The most distinctive residue of this site is a tryptophan. It lies on a target strand whose edge is open, so a binder can add a strand of its own alongside it. The target is a molybdenum transporter from Flavobacteriales, and the sequence used here may be only one domain of it.

Target sequence: MNYKIKSRIWIEGTNGTYLAEGRITLLKEIMITGSISSAAKKMKMSYKKAWEIIDGMNKEAKNPVVIRVSGGKGGGGTQVTDEGIKMIKLFESLNKKCQQYLDKELKKVVF

Starting binder, a 76-residue minibinder: MSKLIKKLIKLNKKLLKAAIDFLKTKNGDESPEEEPEDDIEVKVVESEDGGISVTSKSNFKKKHKIHQHLYLIPKN

Backbone model:
Amino acid sequence: MNYKIKSRIWIEGTNGTYLAEGRITLLKEIMITGSISSAAKKMKMSYKKAWEIIDGMNKEAKNPVVIRVSGGKGGGGTQVTDEGIKMIKLFESLNKKCQQYLDKELKKVVF
Amino acid sequence: MSKLIKKLIKLNKKLLKAAIDFLKTKNGDESPEEEPEDDIEVKVVESEDGGISVTSKSNFKKKHKIHQHLYLIPKN
């Protein structure tokens, strides 16, 4: 009686998925590269899909999570805002707490 | 096997509630929003390979929903 359990949590907004592991990863790659195009390439998704994800998050959030900044050199023209960083931290903390809770509850259950 | 599924449903609901409680505290000291217990929807799917998928969702605030998915995979 051996089982492997996978757990996933995500938040749906009015226009589809809002916060999920993949979307948080996209934000983090944008922070690293300064570019939606470069982040999309690293995640093996199209630029159009990455842009649509970001546009949807911006429309759902109280404030934009990603903005364009002027200038070509100083950060590739794209920046994750303080709102975006807050959402990354929130989701990662949520995910971690849920995993910890799952691990604790699994010790109580015999399969 | 219905005992296993019942255990998974209970676990899934506990996880969803824990997530909701966490989010309430992180939205800034806020008022104890009611927890609408009747909003939890649960879906169970059994796969031909013996896997069991349990997904629950509940409203959070007026426009957001939280989803919790557990997928149990038998090892051979």
């Amino acid at each position: 009686m051996n089982y492997k359990i996978k757990s996933r949590i995500w938040i749906e907004g009015t226009n589809g998925t809002y916060l999920a592991e993949g979307r948080i990863t996209l934000l983090k790659e944008i922070m690293i590269t300064g570019s939606i195009s470069s982040a999309a390439k690293k995640m093996k998704m199209s630029y159009k899909k990455a842009w649509e994800i970001i546009d949807g998050m911006n429309k759902e959030a109280k404030n934009p999570v990603v903005i364009r900044v002027s200038g070509g050199k100083g950060g590739g023209g794209t920046q994750v805002t303080d709102e975006g960083i807050k959402m990354i931290k929130l989701f990662e903390s949520l995910n971690k707490k849920c995993q910890q809770y799952l691990d604790k509850e699994l010790k109580k259950v015999v399969f | 096997m219905s005992k296993l599924i019942k255990k998974l449903i209970k676990l899934n609901k506990k996880l969803l509630k824990a997530a909701i409680d966490f989010l309430k505290t992180k939205n800034g000291d806020e008022s104890p929003e009611e927890e609408p217990e009747d909003d939890i929807e649960v879906k169970v799917v059994e796969s031909e390979d013996g896997g069991i998928s349990v997904t629950s969702k509940s409203n959070f605030k007026k426009k957001h929903k939280i989803h919790q998915h557990l997928y149990l995979i038998p090892k051979n």

The tryptophan is Trp10 of the target. The binder's third strand, residues 64 to 74, runs beside the target strand from Tyr3 to Glu12 and pairs with it backbone to backbone. The binder's first helix lies against a second surface, made of target helix residues such as Leu90, Leu94, Tyr101 and Leu102, with Val109, Val110 and Phe111 from the tail nearby. All structures and binding effects here are computed, not measured, and may be wrong.

Each mutant below carries one or two mutations in the binder and is compared with the template, the best design so far. The starting binder is the first template.

**p.Phe22Gln/p.Leu70Asp**

In the p.Phe22Gln/p.Leu70Asp mutant, recognition of the target is predicted to be poorer than in the template. In the template, Phe22 on the helix packs against target Ser93, Leu94 and Lys97, while Leu70 on the third strand packs against Ser7 and Leu102. Gln22 makes no lasting contact. Asp70 hydrogen-bonds to Ser7 but now lies against Ile5. Lys14 also loses its salt bridge with target Glu105. Probably the polar replacements suit these largely apolar surroundings poorly, though the pair cannot tell us which matters more. The template stays.

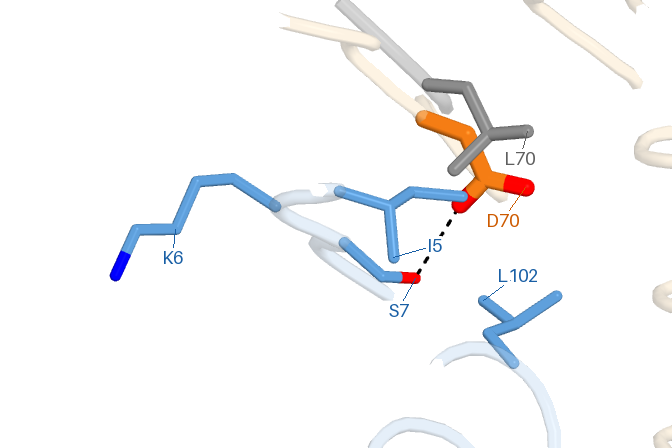
Close-up of p.Leu70Asp with target residues Ile5, Lys6, Ser7 and Leu102; the old side chain is gray, the new one orange and the target's residues blue. Throughout, dashed lines are the polar contacts of just the one model drawn; the text goes by what most predictions agree on, which may be fewer bonds.

**p.Leu70Val/p.Leu72Ile**

Affinity for the target after p.Leu70Val/p.Leu72Ile is predicted to be greatly reduced. Both mutations sit on the third strand and both keep an apolar side chain. Val70 still reaches Leu102 and adds Ile5, but loses Ser7; Ile72 keeps the contacts of Leu72 with Tyr3 and Ile5. The larger change is elsewhere: the binder shifts on the target, and Leu4 on the helix leaves Tyr3 and Phe111 for Leu94. A shorter side chain at position 70 may fill its space less well, but the local contacts do not account for so large a loss. The template is unchanged.

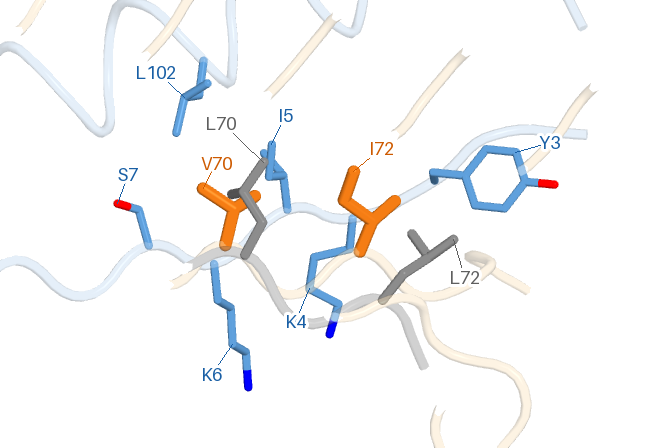
Close-up of p.Leu70Val and p.Leu72Ile with target residues Tyr3, Lys4, Ile5, Lys6, Ser7 and Leu102.

**p.Tyr71Glu**

The p.Tyr71Glu mutant, set against the template, is predicted to be a stronger binder of the target. Residue 71 is on the third strand, and its backbone hydrogen bond to Lys6 is the same before and after. Neither side chain makes a listed contact with the target. The negative charge of glutamate may be welcome near the positive Lys6, although no salt bridge forms in the model. On the helix, Lys7 and Leu11 now pack against Phe111. This mutant becomes the template, so Glu71 is carried forward.

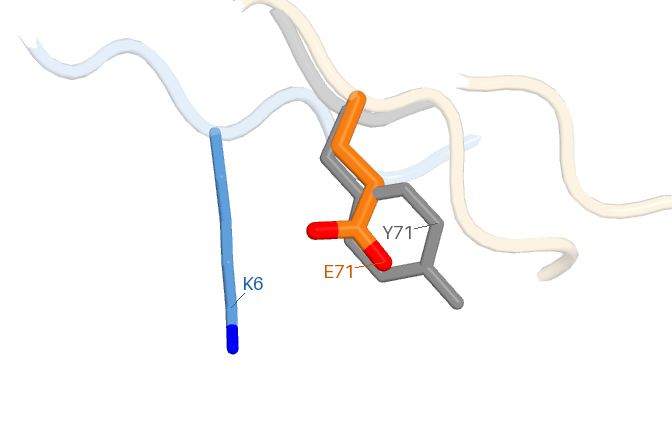
Close-up of p.Tyr71Glu with target residue Lys6.

**p.Ala19Phe/p.Leu70Ser**

For the p.Ala19Phe/p.Leu70Ser mutant, a large loss of affinity is predicted. Ala19, on the helix, lies close to target Ile9, Leu94 and Cys98 but has little contact with them. Phe19, though much larger, finds no lasting contact at all. Ser70 hydrogen-bonds to Ser7 and touches Ile5, but gives up Leu102. Farther along the helix, Leu4 loses Tyr3 and Phe111. Serine is small and polar, so it probably replaces leucine's apolar packing poorly; how much Phe19 adds to the damage cannot be separated. The template stays.

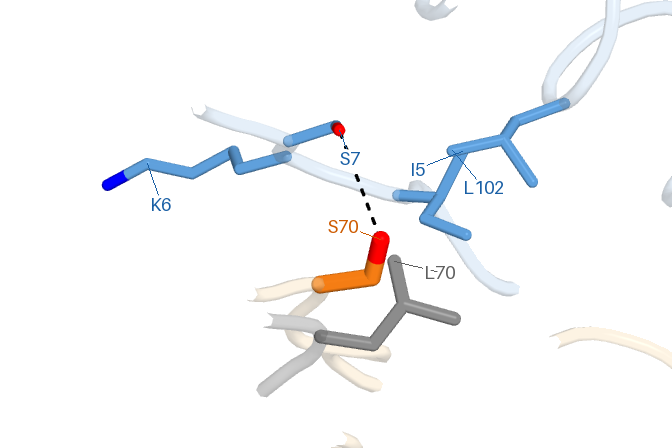
Close-up of p.Leu70Ser with target residues Ile5, Lys6, Ser7 and Leu102.

**p.Lys7Arg/p.Ala19Met**

Assuming the binder acquires p.Lys7Arg/p.Ala19Met, the complex with the target is expected to be much less stable. Both residues are on the helix. Lys7 packs against target Phe111 in the template; Arg7 keeps the positive charge but loses the contact. Met19, like the alanine it replaces, gains no steady partner. Leu8 and Leu11 also come away from Phe111, and the salt bridge from Lys14 to Glu105 is lost. The added bulk at position 19 may disturb the helix's fit, but the two mutations are not tested apart. The template is kept.

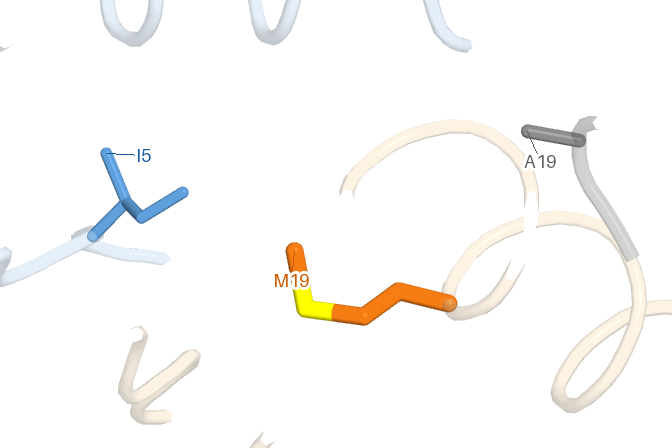
Close-up of p.Ala19Met with target residue Ile5, the old binder laid onto the new pose.

**p.His64Glu**

In the p.His64Glu mutant, recognition of the target is predicted to be far poorer than in the template. His64 opens the third strand, where it packs against target Ile11 and Tyr18 and hydrogen-bonds to Glu60. Glu64 keeps only Ile11. A likely reason is charge: a glutamate here faces the target's own Glu60, and like charges repel. Contacts with Phe111 made by Lys7, Leu8 and Leu11 also disappear. The template keeps its histidine.

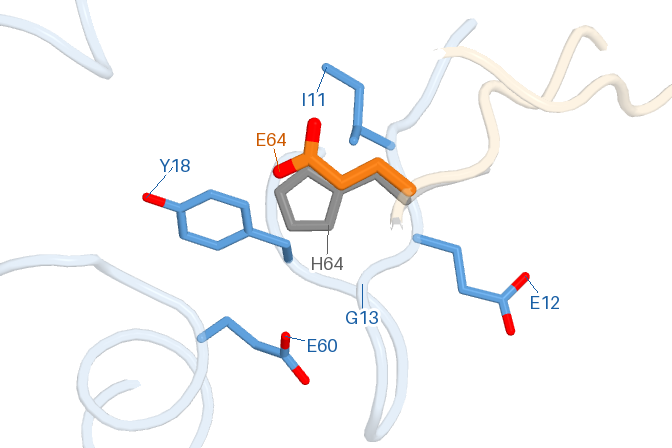
Close-up of p.His64Glu with target residues Ile11, Glu12, Gly13, Tyr18 and Glu60.

**p.Leu15Thr**

Affinity for the target after p.Leu15Thr is predicted to be reduced. Leu15 sits mid-helix and packs against target Tyr101 and Leu102. Thr15 holds on to Tyr101 but no longer reaches Leu102. Threonine is smaller and more polar than leucine, which probably makes it a weaker partner for this apolar patch. Nearby, Leu11 exchanges Phe111 for Leu106, and Lys7 exchanges Phe111 for Val109. The mutation is not kept.

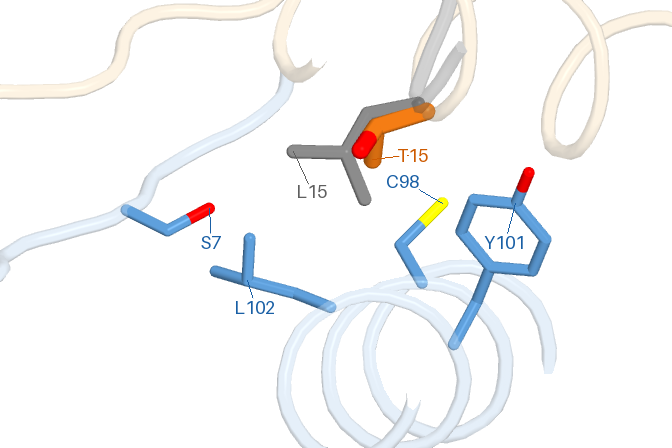
Close-up of p.Leu15Thr with target residues Ser7, Cys98, Tyr101 and Leu102.

**p.Leu70Gln**

The p.Leu70Gln mutant, set against the template, is predicted to be a much weaker binder of the target. Here position 70 changes alone. Gln70 still touches Leu102 and gains Ile5, but loses Ser7. The binder also shifts: Leu4 and Leu8 on the helix now pack against Leu94, and Leu4 gives up Tyr3 and Phe111. Glutamine is close to leucine in size but polar, so the likely problem is a polar group set among apolar neighbors. Leu70 remains in the template.

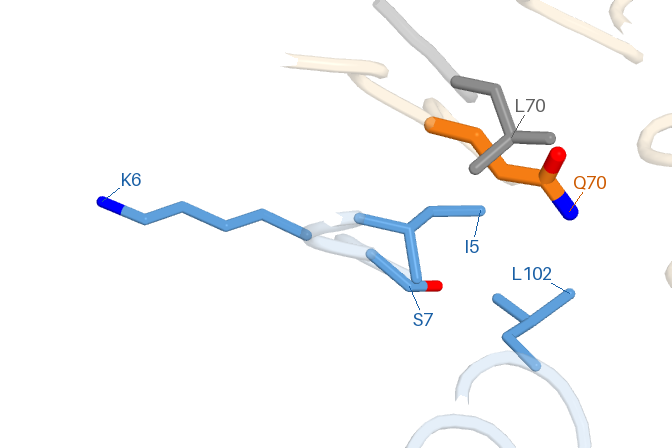
Close-up of p.Leu70Gln with target residues Ile5, Lys6, Ser7 and Leu102.

**p.Ile73Asp/p.Lys75Ser**

For the p.Ile73Asp/p.Lys75Ser mutant, a loss of affinity is predicted. These residues lie at the end of the third strand and just beyond it. Their backbone hydrogen bonds, to target Lys4 and Asn2, both survive. What changes is the side chains: Asp73 no longer packs against Lys6 as Ile73 does, and Ser75 trades Asn2 and Tyr3 for Lys4. The smaller side chains probably cover less of the target, but the share of each mutation is unknown. The template stays.

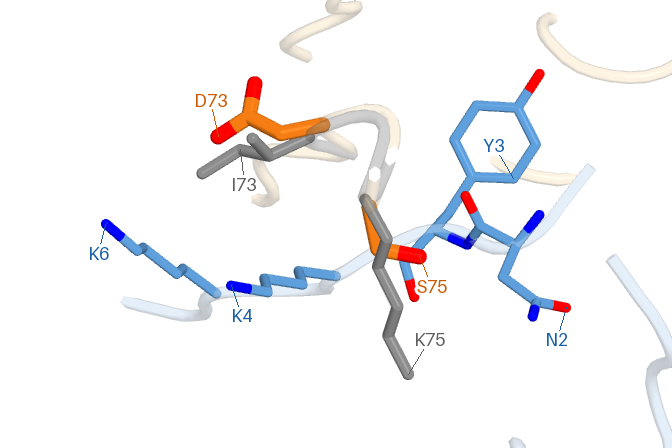
Close-up of p.Ile73Asp and p.Lys75Ser with target residues Asn2, Tyr3, Lys4 and Lys6.

**p.Leu23Ile**

Assuming the binder acquires p.Leu23Ile, the complex with the target is expected to be much less stable. Leu23, near the end of the helix, packs against target Leu90 and Leu94. Ile23 is instead modelled against Tyr3 and Phe111, while Leu4, Lys7 and Leu8 lose contacts in that same region. Leucine and isoleucine match in size and polarity, so neither explains the result; the exchange of partners suggests that the helix settles differently. The template keeps leucine.

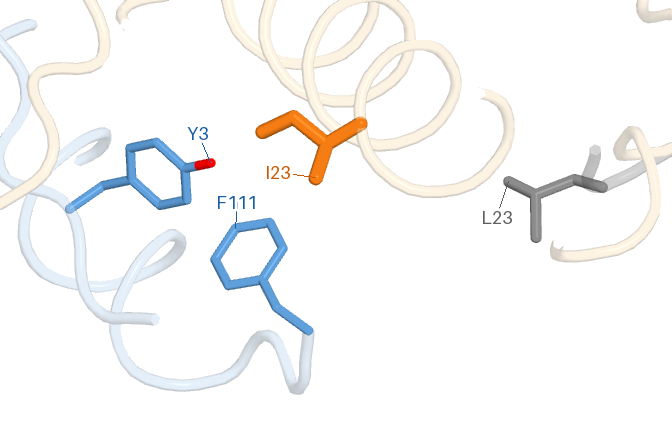
Close-up of p.Leu23Ile with target residues Tyr3 and Phe111, the old binder laid onto the new pose.

**p.Leu70Phe/p.Leu72Asp**

In the p.Leu70Phe/p.Leu72Asp mutant, recognition of the target is predicted to be far poorer than in the template. There, Leu70 packs against Ser7 and Leu102, and Leu72 against Tyr3, Ile5 and Phe111. For the mutant, the model settles on no trustworthy placement of the binder, so no new contacts can be read. An aspartate among Tyr3, Ile5 and Phe111 is a plausible cause, but Phe70 may contribute as well. The template is unchanged.

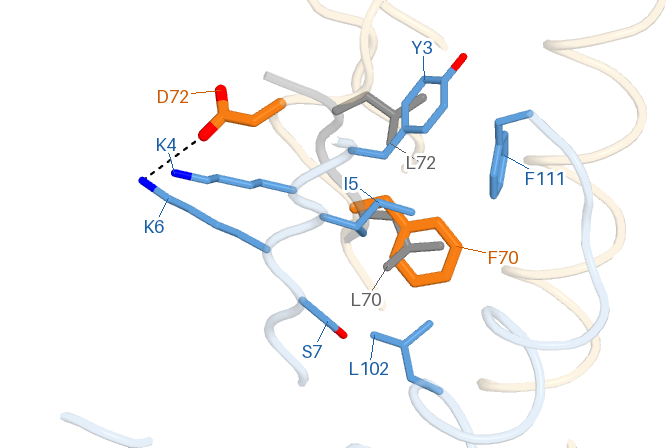
Close-up of p.Leu70Phe and p.Leu72Asp with target residues Tyr3, Lys4, Ile5, Lys6, Ser7, Leu102 and Phe111.

**p.Leu4Ala/p.Ile5Thr**

Affinity for the target after p.Leu4Ala/p.Ile5Thr is predicted to be improved. Both residues are near the start of the helix. Leu4 packs against Tyr3 and Phe111, whereas Ala4 only grazes Phe111. Position 5 has no steady contact before or after. Lys7 gains Val109, while Leu11 loses Phe111 and Pro74 loses Tyr3. On balance contacts are lost, so they do not explain the gain, and the two mutations cannot be ranked. Both are carried forward in the new template.

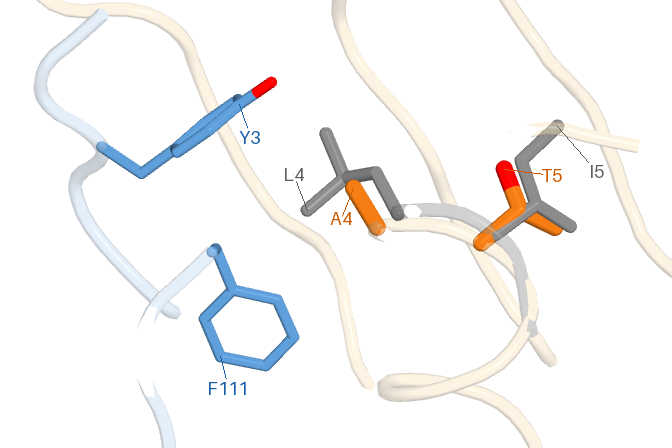
Close-up of p.Leu4Ala and p.Ile5Thr with target residues Tyr3 and Phe111.

**p.Ala4Glu**

The p.Ala4Glu mutant, set against the template, is predicted to be a much weaker binder of the target. Glu4 packs against Phe111 more firmly than Ala4 does, so more contact does not mean better binding here. The likely objection is a charged side chain pressed against an apolar aromatic ring. Elsewhere Leu15 swaps Leu102 for Cys98, and Pro74 swaps Met1 for Tyr3. Ala4 stays in the template.

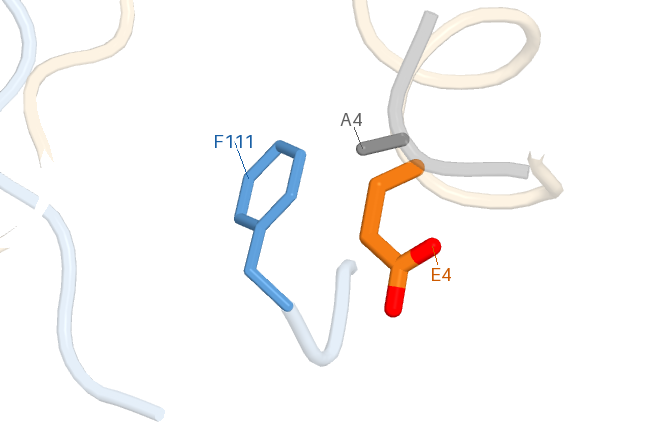
Close-up of p.Ala4Glu with target residue Phe111.

**p.Lys14Leu/p.Lys75Tyr**

For the p.Lys14Leu/p.Lys75Tyr mutant, predicted affinity is at parity with the template. On the helix, Leu14 keeps the packing of Lys14 against Tyr101 but gives up the salt bridge with Glu105. After the third strand, Tyr75 keeps both the backbone hydrogen bond to Asn2 and the packing against Asn2, Tyr3 and Lys4. Either both changes are nearly neutral, or one offsets the other. Neither is adopted.

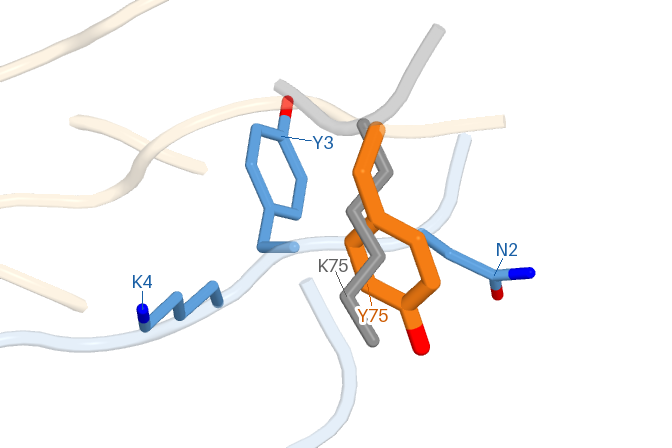
Close-up of p.Lys75Tyr with target residues Asn2, Tyr3 and Lys4.

**p.Phe60Leu/p.His67Val**

Assuming the binder acquires p.Phe60Leu/p.His67Val, the complex with the target is expected to be more stable. Phe60, on the second strand, has no steady contact; Leu60 packs against Ile11. On the third strand, Val67 keeps the backbone hydrogen bond to Trp10 and the packing against Trp10 and Glu12, losing only the side chain's hydrogen bond to Glu12. Lys57 now forms a salt bridge with Glu12, and Glu30 reaches Leu90. Apolar side chains probably suit Ile11 and Trp10, though the credit cannot be divided. Both mutations enter the template.

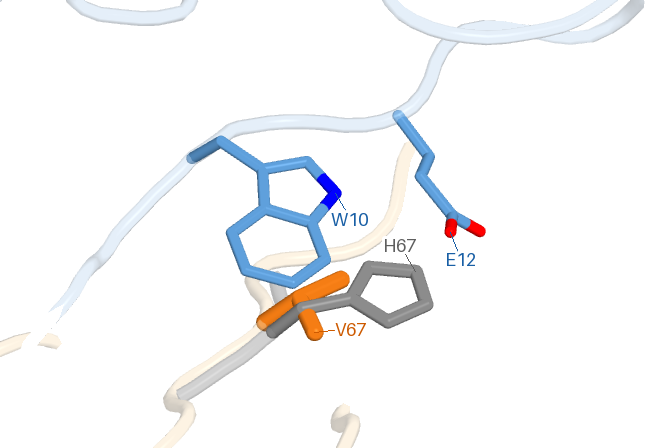
Close-up of p.His67Val with target residues Trp10 and Glu12.

**p.His69Glu**

In the p.His69Glu mutant, recognition of the target is predicted to be equal to that of the template. Residue 69 is on the third strand, and its backbone hydrogen bond to Arg8 is kept, as is its packing against Trp10. His69 also packs against Arg8; Glu69 forms a salt bridge with it instead. The attraction of opposite charges probably makes up for the lost packing. With no gain, the template keeps histidine.

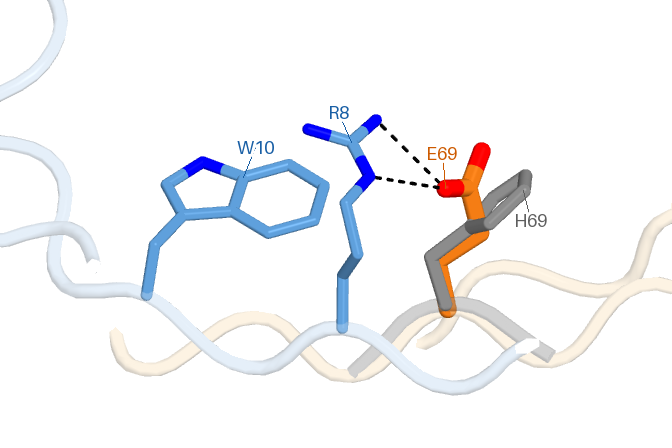
Close-up of p.His69Glu with target residues Arg8 and Trp10.

**p.His64Glu/p.His69Glu**

Affinity for the target after p.His64Glu/p.His69Glu is predicted to be reduced. Glu69 again makes its salt bridge with Arg8. Glu64 keeps Ile11 but loses Gly13, Tyr18 and Glu60, including the hydrogen bond to Glu60. Since p.His69Glu alone is neutral in this same template, the loss points to position 64, where repulsion from Glu60 remains the likely reason. The template stands.

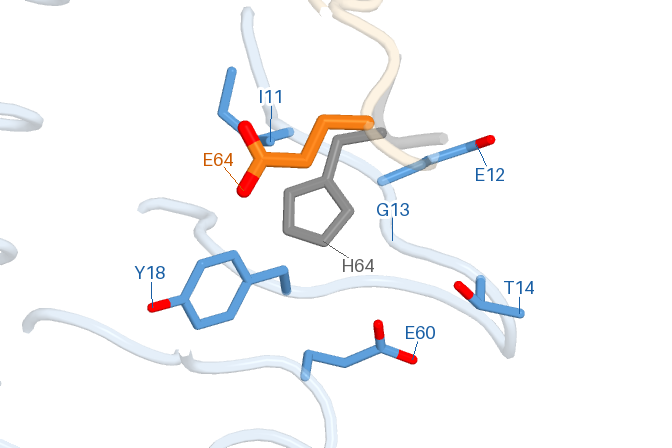
Close-up of p.His64Glu with target residues Ile11, Glu12, Gly13, Thr14, Tyr18 and Glu60.

**p.His69Glu/p.Lys75Gln**

The p.His69Glu/p.Lys75Gln mutant, set against the template, is predicted to be an equivalent binder of the target. Glu69 repeats its exchange of packing for a salt bridge with Arg8. Gln75 keeps every contact of Lys75: the backbone hydrogen bond to Asn2 and the packing against Asn2, Tyr3 and Lys4. The positive charge of Lys75 therefore seems to matter little. Neither mutation is adopted.

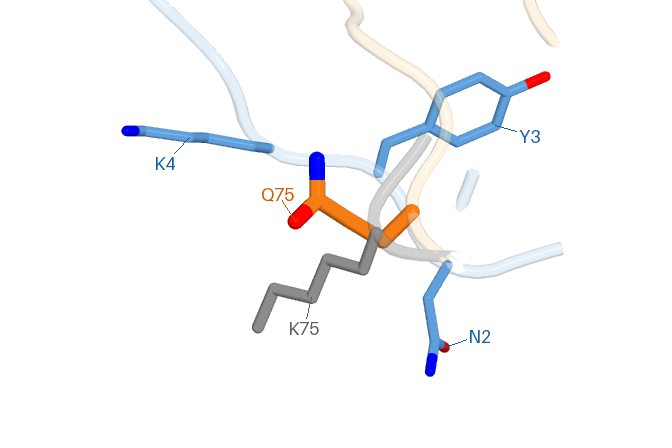
Close-up of p.Lys75Gln with target residues Asn2, Tyr3 and Lys4.

**The final design**

The best design is the template left standing: the starting binder with p.Leu4Ala, p.Ile5Thr, p.Phe60Leu, p.His67Val and p.Tyr71Glu. It is predicted to bind far better than the start.

Final binder: MSKATKKLIKLNKKLLKAAIDFLKTKNGDESPEEEPEDDIEVKVVESEDGGISVTSKSNLKKKHKIVQHLELIPKN

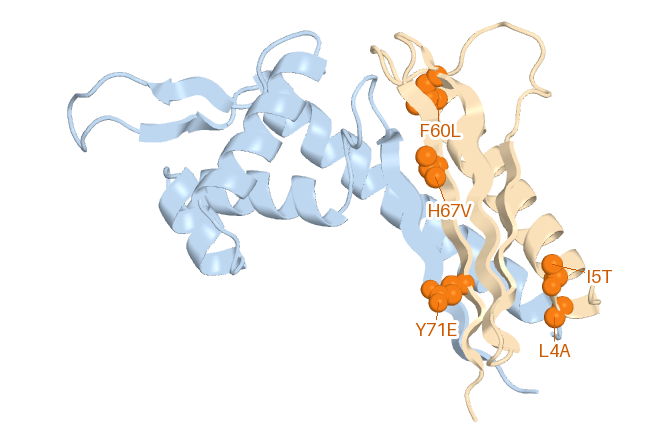
The whole final complex, target pale blue and binder pale orange, with the side chains that differ from the start as orange spheres.

**What this target wants from a binder**

The predictions favor a binder strand paired with the target's edge from Tyr3 to Glu12, and an apolar helix face against Leu90, Leu94, Tyr101 and Leu102. On the strand, position 70 wants leucine: glutamine alone is much worse, and aspartate, valine, serine and phenylalanine all fail in company with other mutations. Position 64 wants histidine, which can hydrogen-bond to Glu60; glutamate there is best avoided. Position 67 accepts valine beside Trp10, and leucine at position 60 can cover Ile11, though these two were tested only together. Glutamate is favored at 71, and at 69 it serves as well as histidine.

On the helix, leucine is favored at 15 and 23, and even isoleucine is a poor substitute at 23. Phenylalanine at 22 and a small alanine at 19 look worth keeping, but their replacements were never tested alone. Near Phe111, alanine at position 4 is preferred to glutamate, and probably to leucine, whose removal came paired with p.Ile5Thr.

Some positions are forgiving. Position 75 seems to tolerate lysine, glutamine or tyrosine, and the salt bridge from Lys14 to Glu105 may be dispensable, although those changes came in pairs. The broadest caution is to keep polar or charged side chains out of the apolar contacts, and to place negative charge near the target's Lys6 and Arg8, not near its Glu60.